# Designing an antibody Fv against partner of bursicon from Ostreidae

Target sequence: MAKSGVFLTFLGVVVCVQGRLFRTSPETCSTERTEMDITRTLTVTHEGVLKTVDCVARVSVNECEGSCLSTASPNVHTYPDFKKDCKCCKEGRLVSRQIALQECYSNGVVLAGVQPTTSITEPADCDCFPCTN

Starting Fv, with each chain numbered sequentially: VH: DVQLQESGPSLVKPSQTLSLTCSVTGDSVARALLSWIRKFPGNRLEYMGYVNYKGSTYYNPSLKSRISITRDTSKNQYYLDLNSVTTEDTATYYCANIFGRYWGQGTLVTVSA VL: DIVLTQSPATLSVTPGNSVSLSCRASQSIDNELHWYQQKSHESPRLLIKAANIRMSGIPSRFSGSGSGTDFTLSINSVETEDFGMYFCQQHWNSPRTFGGGTKLEIK

Predicted complex (target, then binder):
Amino acid sequence: MAKSGVFLTFLGVVVCVQGRLFRTSPETCSTERTEMDITRTLTVTHEGVLKTVDCVARVSVNECEGSCLSTASPNVHTYPDFKKDCKCCKEGRLVSRQIALQECYSNGVVLAGVQPTTSITEPADCDCFPCTN
Amino acid sequence: DVQLQESGPSLVKPSQTLSLTCSVTGDSVARALLSWIRKFPGNRLEYMGYVNYKGSTYYNPSLKSRISITRDTSKNQYYLDLNSVTTEDTATYYCANIFGRYWGQGTLVTVSA
Amino acid sequence: DIVLTQSPATLSVTPGNSVSLSCRASQSIDNELHWYQQKSHESPRLLIKAANIRMSGIPSRFSGSGSGTDFTLSINSVETEDFGMYFCQQHWNSPRTFGGGTKLEIK
Repeated sequence: MAKSGVFLTFLGVVVCVQGRLFRTSPETCSTERTEMDITRTLTVTHEGVLKTVDCVARVSVNECEGSCLSTASPNVHTYPDFKKDCKCCKEGRLVSRQIALQECYSNGVVLAGVQPTTSITEPADCDCFPCTN
Repeated sequence: DVQLQESGPSLVKPSQTLSLTCSVTGDSVARALLSWIRKFPGNRLEYMGYVNYKGSTYYNPSLKSRISITRDTSKNQYYLDLNSVTTEDTATYYCANIFGRYWGQGTLVTVSA
Repeated sequence: DIVLTQSPATLSVTPGNSVSLSCRASQSIDNELHWYQQKSHESPRLLIKAANIRMSGIPSRFSGSGSGTDFTLSINSVETEDFGMYFCQQHWNSPRTFGGGTKLEIK
């Protein structure tokens, strides 16, 4: 049962200084599988004729999920401002792979037997980066 | 032809839920992939998300905790709910098909106290 | 997120002259870029899909080109009804994103 307040002991000491000796939980920023709908516009040959089609697919992809260590600490040179180091779990290296498109439309009508492939880009790993630009 | 029209309140108070309806008429409507897009003051457009013909949704991660897109296929209506709005959610809201060919006329929603 | 940078932000032109609008992507998006026009008090209208496919009913003075990261919308012999906002939009990856727009205005 934790107190809702934070105490200050010295001028310039940040609210979050509670004698952290060990991290009780590590950063857990990693890839997680999720489903994503993608769309593509392609030219395909259908019944001997080139057609422009709009295609959709629902694919399983990696996304970044998890938590990162963020800190706010006092700074004697910028008192009373706090030095903030906010980090967010974001994409690191990106990779591409081929997937099959599931439904393709020409003029609003689905074309049977038309399942071309396309590439998607997804994170191969995730890291903690600054939360802003 | 396909016609889309947004409806809903033009004024919403901060912290409340913005709720809009897109009514779809015309042929081929039951299989339309319907999306919501908004345009902020200053002409910035944001793609909010969509719902597919099976009712599965995709949401822009920037809105993921606040947005819900649903549908009623028997009425050919699609719904946007945006929770916990602030003045920064003031925008013109559009429904459109996912391929961008058909758009509603847009509805301005102002969020203010 | 894939950032689309449109330039110039504003383009002043005398009707009859030709213009080019630029859209640059922060990573390759192949040809999966749309061009929209939005006139005052109207909804966006899809002009060009997949970089260079002009939609039915769009005048032939509009054309699109480019692939990868650099895309151009060209308007030959601008007419008075062409003034308004122009946006590019990518659908290569989620989330789909729009460029910041180019305002085409009368000189």

All structures and binding effects described here are computed predictions, not laboratory measurements.

## Round 1: VL W92N + N93Y

What happens when the aromatic ring moves one position along CDR-L3? VL Trp92 rests against target Arg40 and hydrogen-bonds to it through the backbone, while VL Asn93 grazes Arg40 and Thr121.

The variant ranks level with the starting design, which remains the running best. In a shifted pose, Asn92 hydrogen-bonds to target Arg40 and Tyr93 meets Thr121, but VH Phe99 leaves target Val56. Gains and losses may cancel.

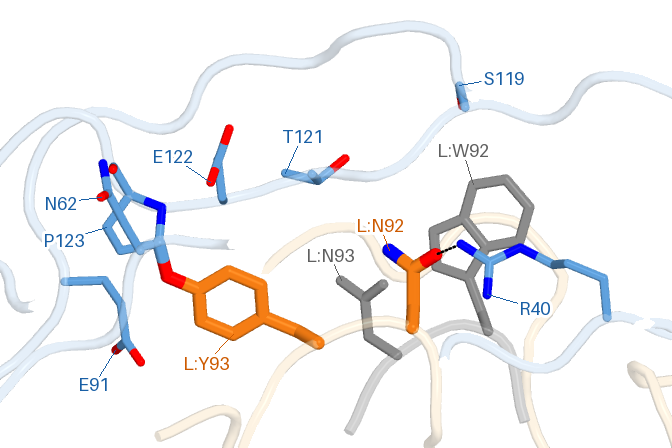
VL W92N + N93Y near target Arg40 and Thr121, with old side chains gray, new ones orange and target residues blue. Dashes in these pictures mark polar contacts in a single prediction; only those that persist from model to model count as bonds in the text.

## Round 2: VH L33R + Y50F + Y58R, VL S94T

How do two added arginines and two conservative swaps fare? VH Tyr50 hydrogen-bonds to target Asp37, VL Ser94 touches target Met36, and VH Leu33 and Tyr58 have no regular partners.

This combination underperforms in silico. No reliable pose emerges, so contacts cannot identify the cause, though losing the Tyr50 hydroxyl is one candidate.

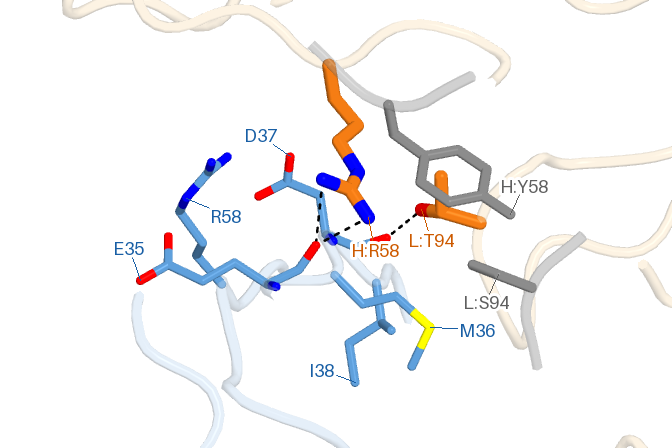
VH Y58R and VL S94T near target Met36, Asp37 and Arg58.

## Round 3: VH F99R, VL A50S

Can two nonpolar contacts become polar? VH Phe99 lies against target Thr39, Asp54, Val56 and Tyr105, and VL Ala50 against target Thr41.

The pair comes out far behind in the prediction, with its placement uncertain. A charged arginine plausibly suits the Val56 and Tyr105 surface poorly, although Ser50 may contribute.

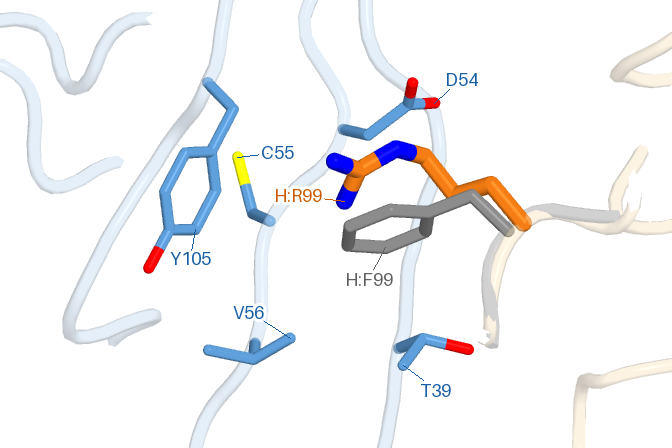
VH F99R, overlaid on the earlier pose, beside target Asp54, Val56 and Tyr105.

## Round 4: VL E32N + N93G

What do shorter side chains do here? VL Glu32 contacts target Arg40 and hydrogen-bonds to the Thr41 backbone; VL Asn93 is only lightly engaged.

The ranking holds steady. Asn32 merely brushes target Thr39 through Thr41, Gly93 makes no lasting contact, and VH Tyr58 reaches target Asp37. The glutamate's hydrogen bond seems dispensable.

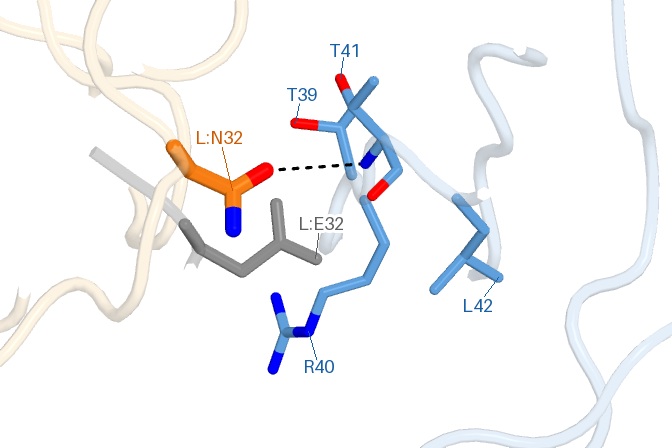
VL E32N beside target Thr39, Arg40 and Thr41.

## Round 5: VH S56W, VL E32F + W92Q + R96S

What follows from rearranging aromatic and polar groups? VH Ser56 skims target Arg58, VL Glu32 and Trp92 flank target Arg40, and VL Arg96 hydrogen-bonds to target Thr39.

Predicted affinity stays about the same. The pose moves, with Trp56 against target Arg58, Phe32 against Arg40 and Gln92 hydrogen-bonded to Arg40. These contacts may offset Ser96 letting go of Thr39.

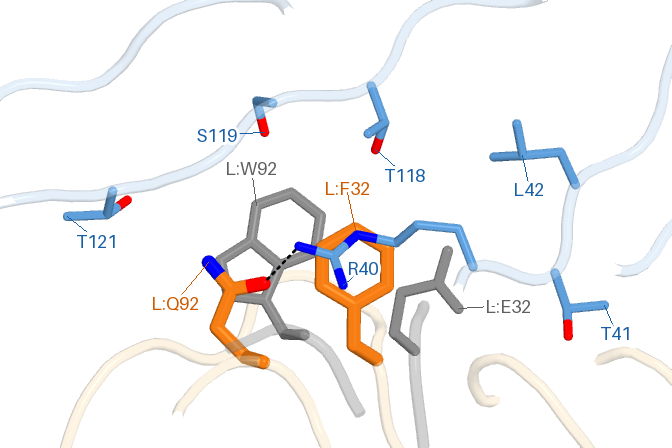
VL W92Q + E32F around target Arg40 and Thr41.

## Round 6: VH S56D, VL N93V

Does an acid near target Arg58 matter? VH Ser56 only just reaches that residue, and VL Asn93 is similarly marginal at target Arg40 and Thr121.

The variant ranks neither higher nor lower. Asp56 contacts Arg58 without a salt bridge, and Val93 finds no partner, suggesting both positions are peripheral.

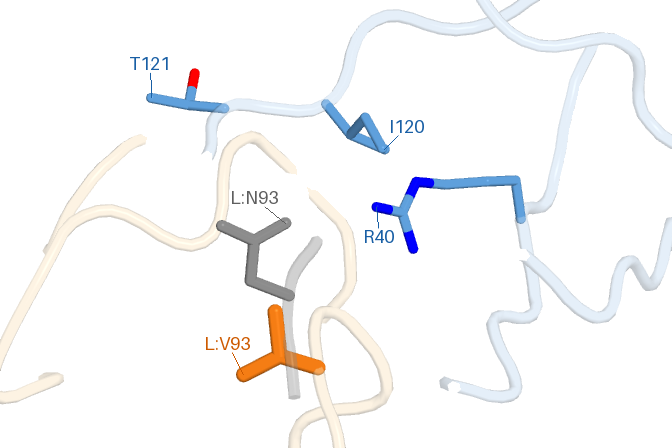
VL N93V near target Arg40 and Thr121.

## Round 7: VH Y50F, VL A50L

How does a more hydrophobic pair behave? VH Tyr50 hydrogen-bonds to target Asp37, and the small VL Ala50 sits against target Thr41.

These mutations are expected to reduce affinity, and the complex cannot be placed reliably. Leucine might crowd Thr41, or the missing hydroxyl might matter; the two effects are not separated.

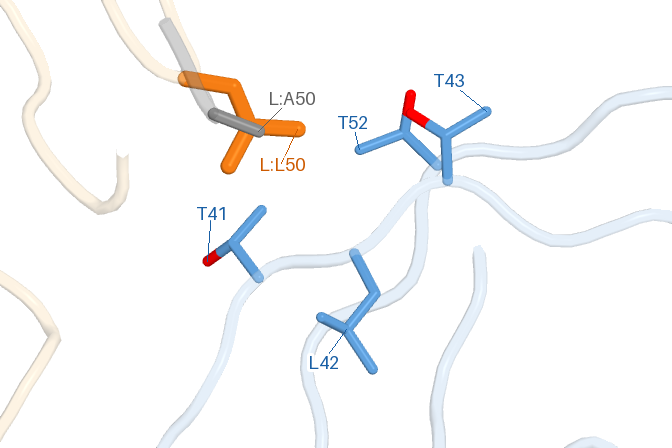
VL A50L near target Thr41 and Thr52.

## Round 8: VH N52Q + Y58H

What changes when two idle CDR-H2 residues are replaced? Neither VH Asn52 nor Tyr58 consistently touches the target.

The prediction is essentially a tie, leaving the starting design as the running best. Yet Gln52 reaches target Val56 and Glu103, and His58 hydrogen-bonds to target Asp37 and Arg58. Why these contacts bring no advantage is unclear.

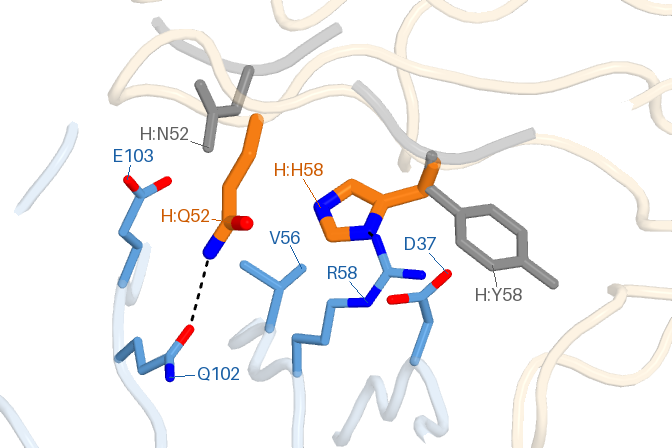
VH N52Q + Y58H near target Asp37, Arg58 and Glu103, with the old binder overlaid on the new pose.

## Round 9: VH N97S + I98P

What role does the base of CDR-H3 play? VH Asn97 has no stable target contact, and Ile98 only grazes target Thr39.

The variant ranks far higher and becomes the running best. Neither new residue holds the target, but the pose shifts: VH Arg31 meets target Val109, and VH Asn52 hydrogen-bonds to target Glu103. The effect is probably indirect, perhaps through proline restricting the loop, though Ser97 could share the credit.

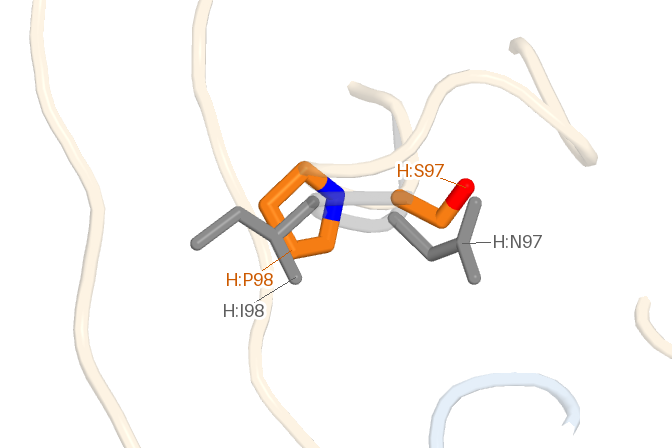
VH N97S + I98P, with the old binder overlaid on the new pose and no target residue close enough to draw.

## Round 10: VH Y50H, VL N93S

Can histidine stand in for tyrosine? In the running best, VH Tyr50 hydrogen-bonds to target Asp37, and VL Asn93 now leans on target Met36.

The pair ranks worse. His50 keeps the hydrogen bond, but Ser93 hardly reaches Met36, and VH Arg31 and Asn52 loosen from target Val109 and Glu103. Tyrosine's size and shape may therefore matter along with its hydroxyl.

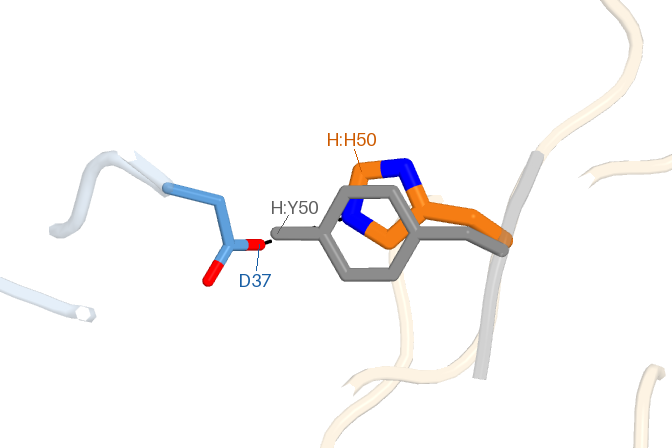
VH Y50H beside target Asp37, with the old binder overlaid on the new pose.

## Round 11: VH Y50G + Y58W

What if one ring disappears while another grows? VH Tyr50 and Tyr58 both contact target Asp37.

The design underperforms by a wide margin in silico. Gly50 loses contact, Trp58 only skims the surface, and the altered pose separates VH Leu33 from target Tyr105 and VH Arg31 from Val109. Removing Tyr50 probably takes away support that tryptophan cannot replace.

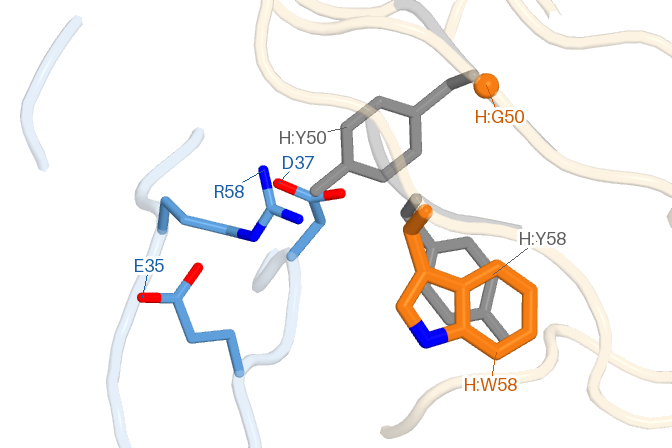
VH Y50G + Y58W near target Glu35, Asp37 and Arg58, with the old binder overlaid on the new pose.

## Round 12: VH D27H, VL W92Y

What do a histidine in CDR-H1 and a smaller ring in CDR-L3 do? VH Asp27 brushes target Val109, while VL Trp92 lies against target Arg40.

This pair comes out ahead in the prediction and is the new running best. Tyr92 preserves the Arg40 contact and backbone hydrogen bond, His27 lightly touches target Gly108 and Val109, and VH Tyr53 gains a backbone hydrogen bond to target Tyr105. Removing a charge near valine may help, but neither mutation is tested alone.

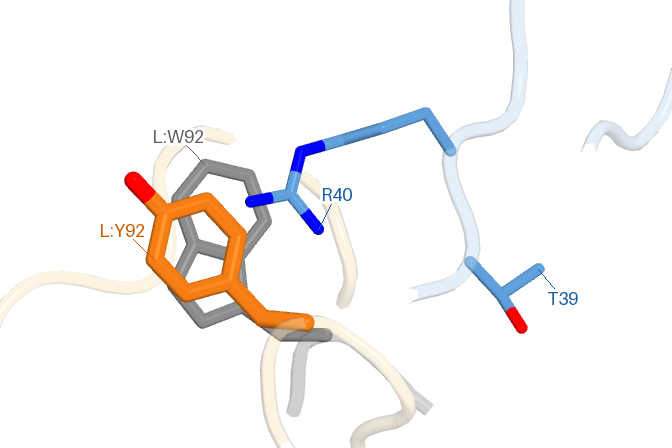
VL W92Y beside target Thr39 and Arg40.

## Round 13: VH G100H, VL I53L + H91G + R96F

What comes of trading a salt bridge for an aromatic ring, alongside three other swaps? VL Arg96 pairs with target Asp37 and hydrogen-bonds to Thr39. VL His91 contacts Thr39 and bonds to it backbone to backbone, while VH Gly100 and VL Ile53 are unengaged.

The variant outperforms the running best in silico and replaces it. Phe96 covers target Asp37, Ile38 and Thr39, Gly91 adds backbone hydrogen bonding to Thr39, His100 meets Asn107, and Leu53 grazes Thr41 and Thr52. VH Tyr50 leaves target Asp37 for Val56. A closer fit along the strand may outweigh the lost polar bonds.

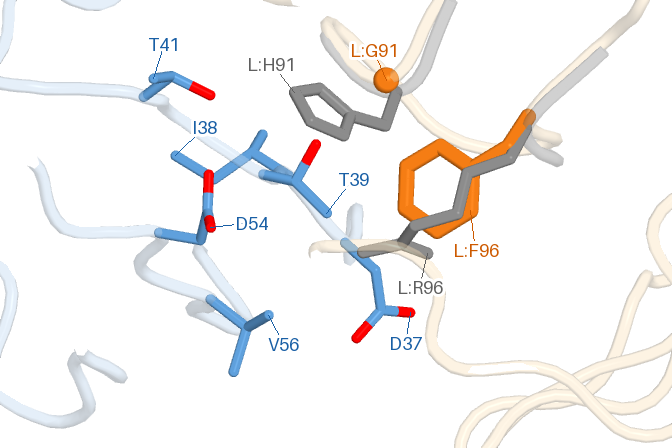
VL H91G + R96F along target Asp37, Ile38 and Thr39.

## Round 14: VH A32G + F99L, VL E32Q + N93S

How do four modest substitutions play out? VH Ala32 skims target Tyr105 and Gly108, and VH Phe99 contacts Asp54, Val56 and Tyr105. VL Glu32 engages target Arg40 and Thr41, and VL Asn93 touches Met36.

The predicted standing is about unchanged, so these mutations are not kept. Gly32, Gln32 and Ser93 retain their predecessors' contacts, while Leu99 settles against target Thr39 and Asp54. A nonpolar side chain may suffice there.

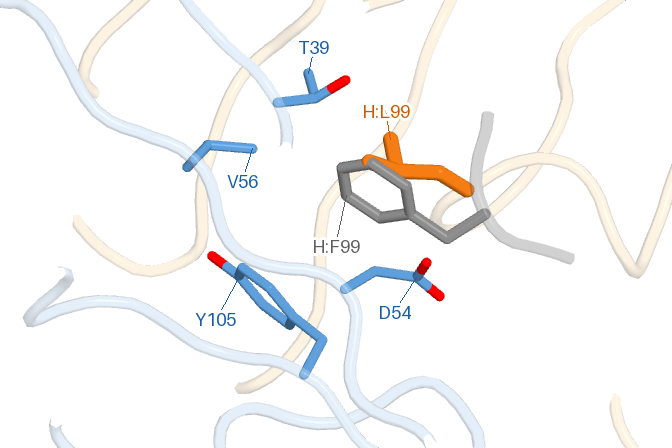
VH F99L among target Thr39, Asp54, Val56 and Tyr105.

## What does this target want from a binder?

The best design, from round 13, carries VH D27H + N97S + I98P + G100H and VL I53L + H91G + W92Y + R96F. It ranks far above the start, with a confidently predicted interface.

Final sequence: VH: DVQLQESGPSLVKPSQTLSLTCSVTGHSVARALLSWIRKFPGNRLEYMGYVNYKGSTYYNPSLKSRISITRDTSKNQYYLDLNSVTTEDTATYYCASPFHRYWGQGTLVTVSA VL: DIVLTQSPATLSVTPGNSVSLSCRASQSIDNELHWYQQKSHESPRLLIKAANLRMSGIPSRFSGSGSGTDFTLSINSVETEDFGMYFCQQGYNSPFTFGGGTKLEIK

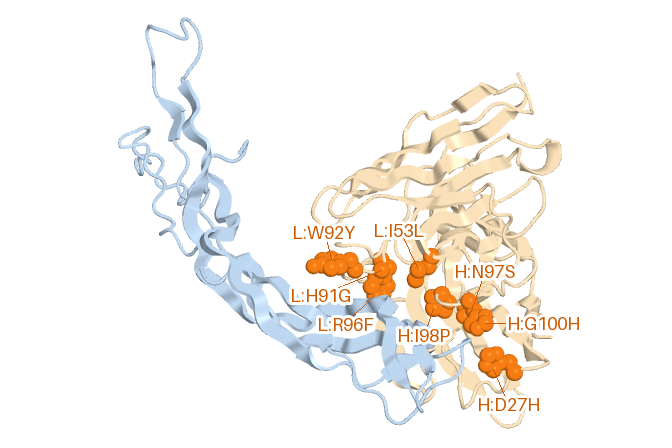
The final complex, with the target pale blue, the binder pale orange and side chains that differ from the start as orange spheres.

The predictions favor a binder that follows the target strand from Asp37 to Arg40, using backbone hydrogen bonds from VL Gly91, Tyr92 and Ser94 and the ring of VL Phe96. Target Val56 and Tyr105 suit nonpolar or aromatic partners, supplied by VH Leu33, Tyr50, Tyr53 and Phe99. Around these, VL Lys49 pairs with target Asp54, VH Asn52 hydrogen-bonds to Glu103, and VH His27, Arg31 and His100 reach the loop from Asn107 to Val110. VH Ser97 with Pro98 brings the largest predicted gain, apparently by shaping the binder.

The predictions also favor keeping VH Tyr50 and VL Ala50 and avoiding arginine at VH 99, although every such replacement came with other mutations. VL 32, VL 93 and VH 56 appear tolerant, and extra contacts alone do not ensure a better prediction.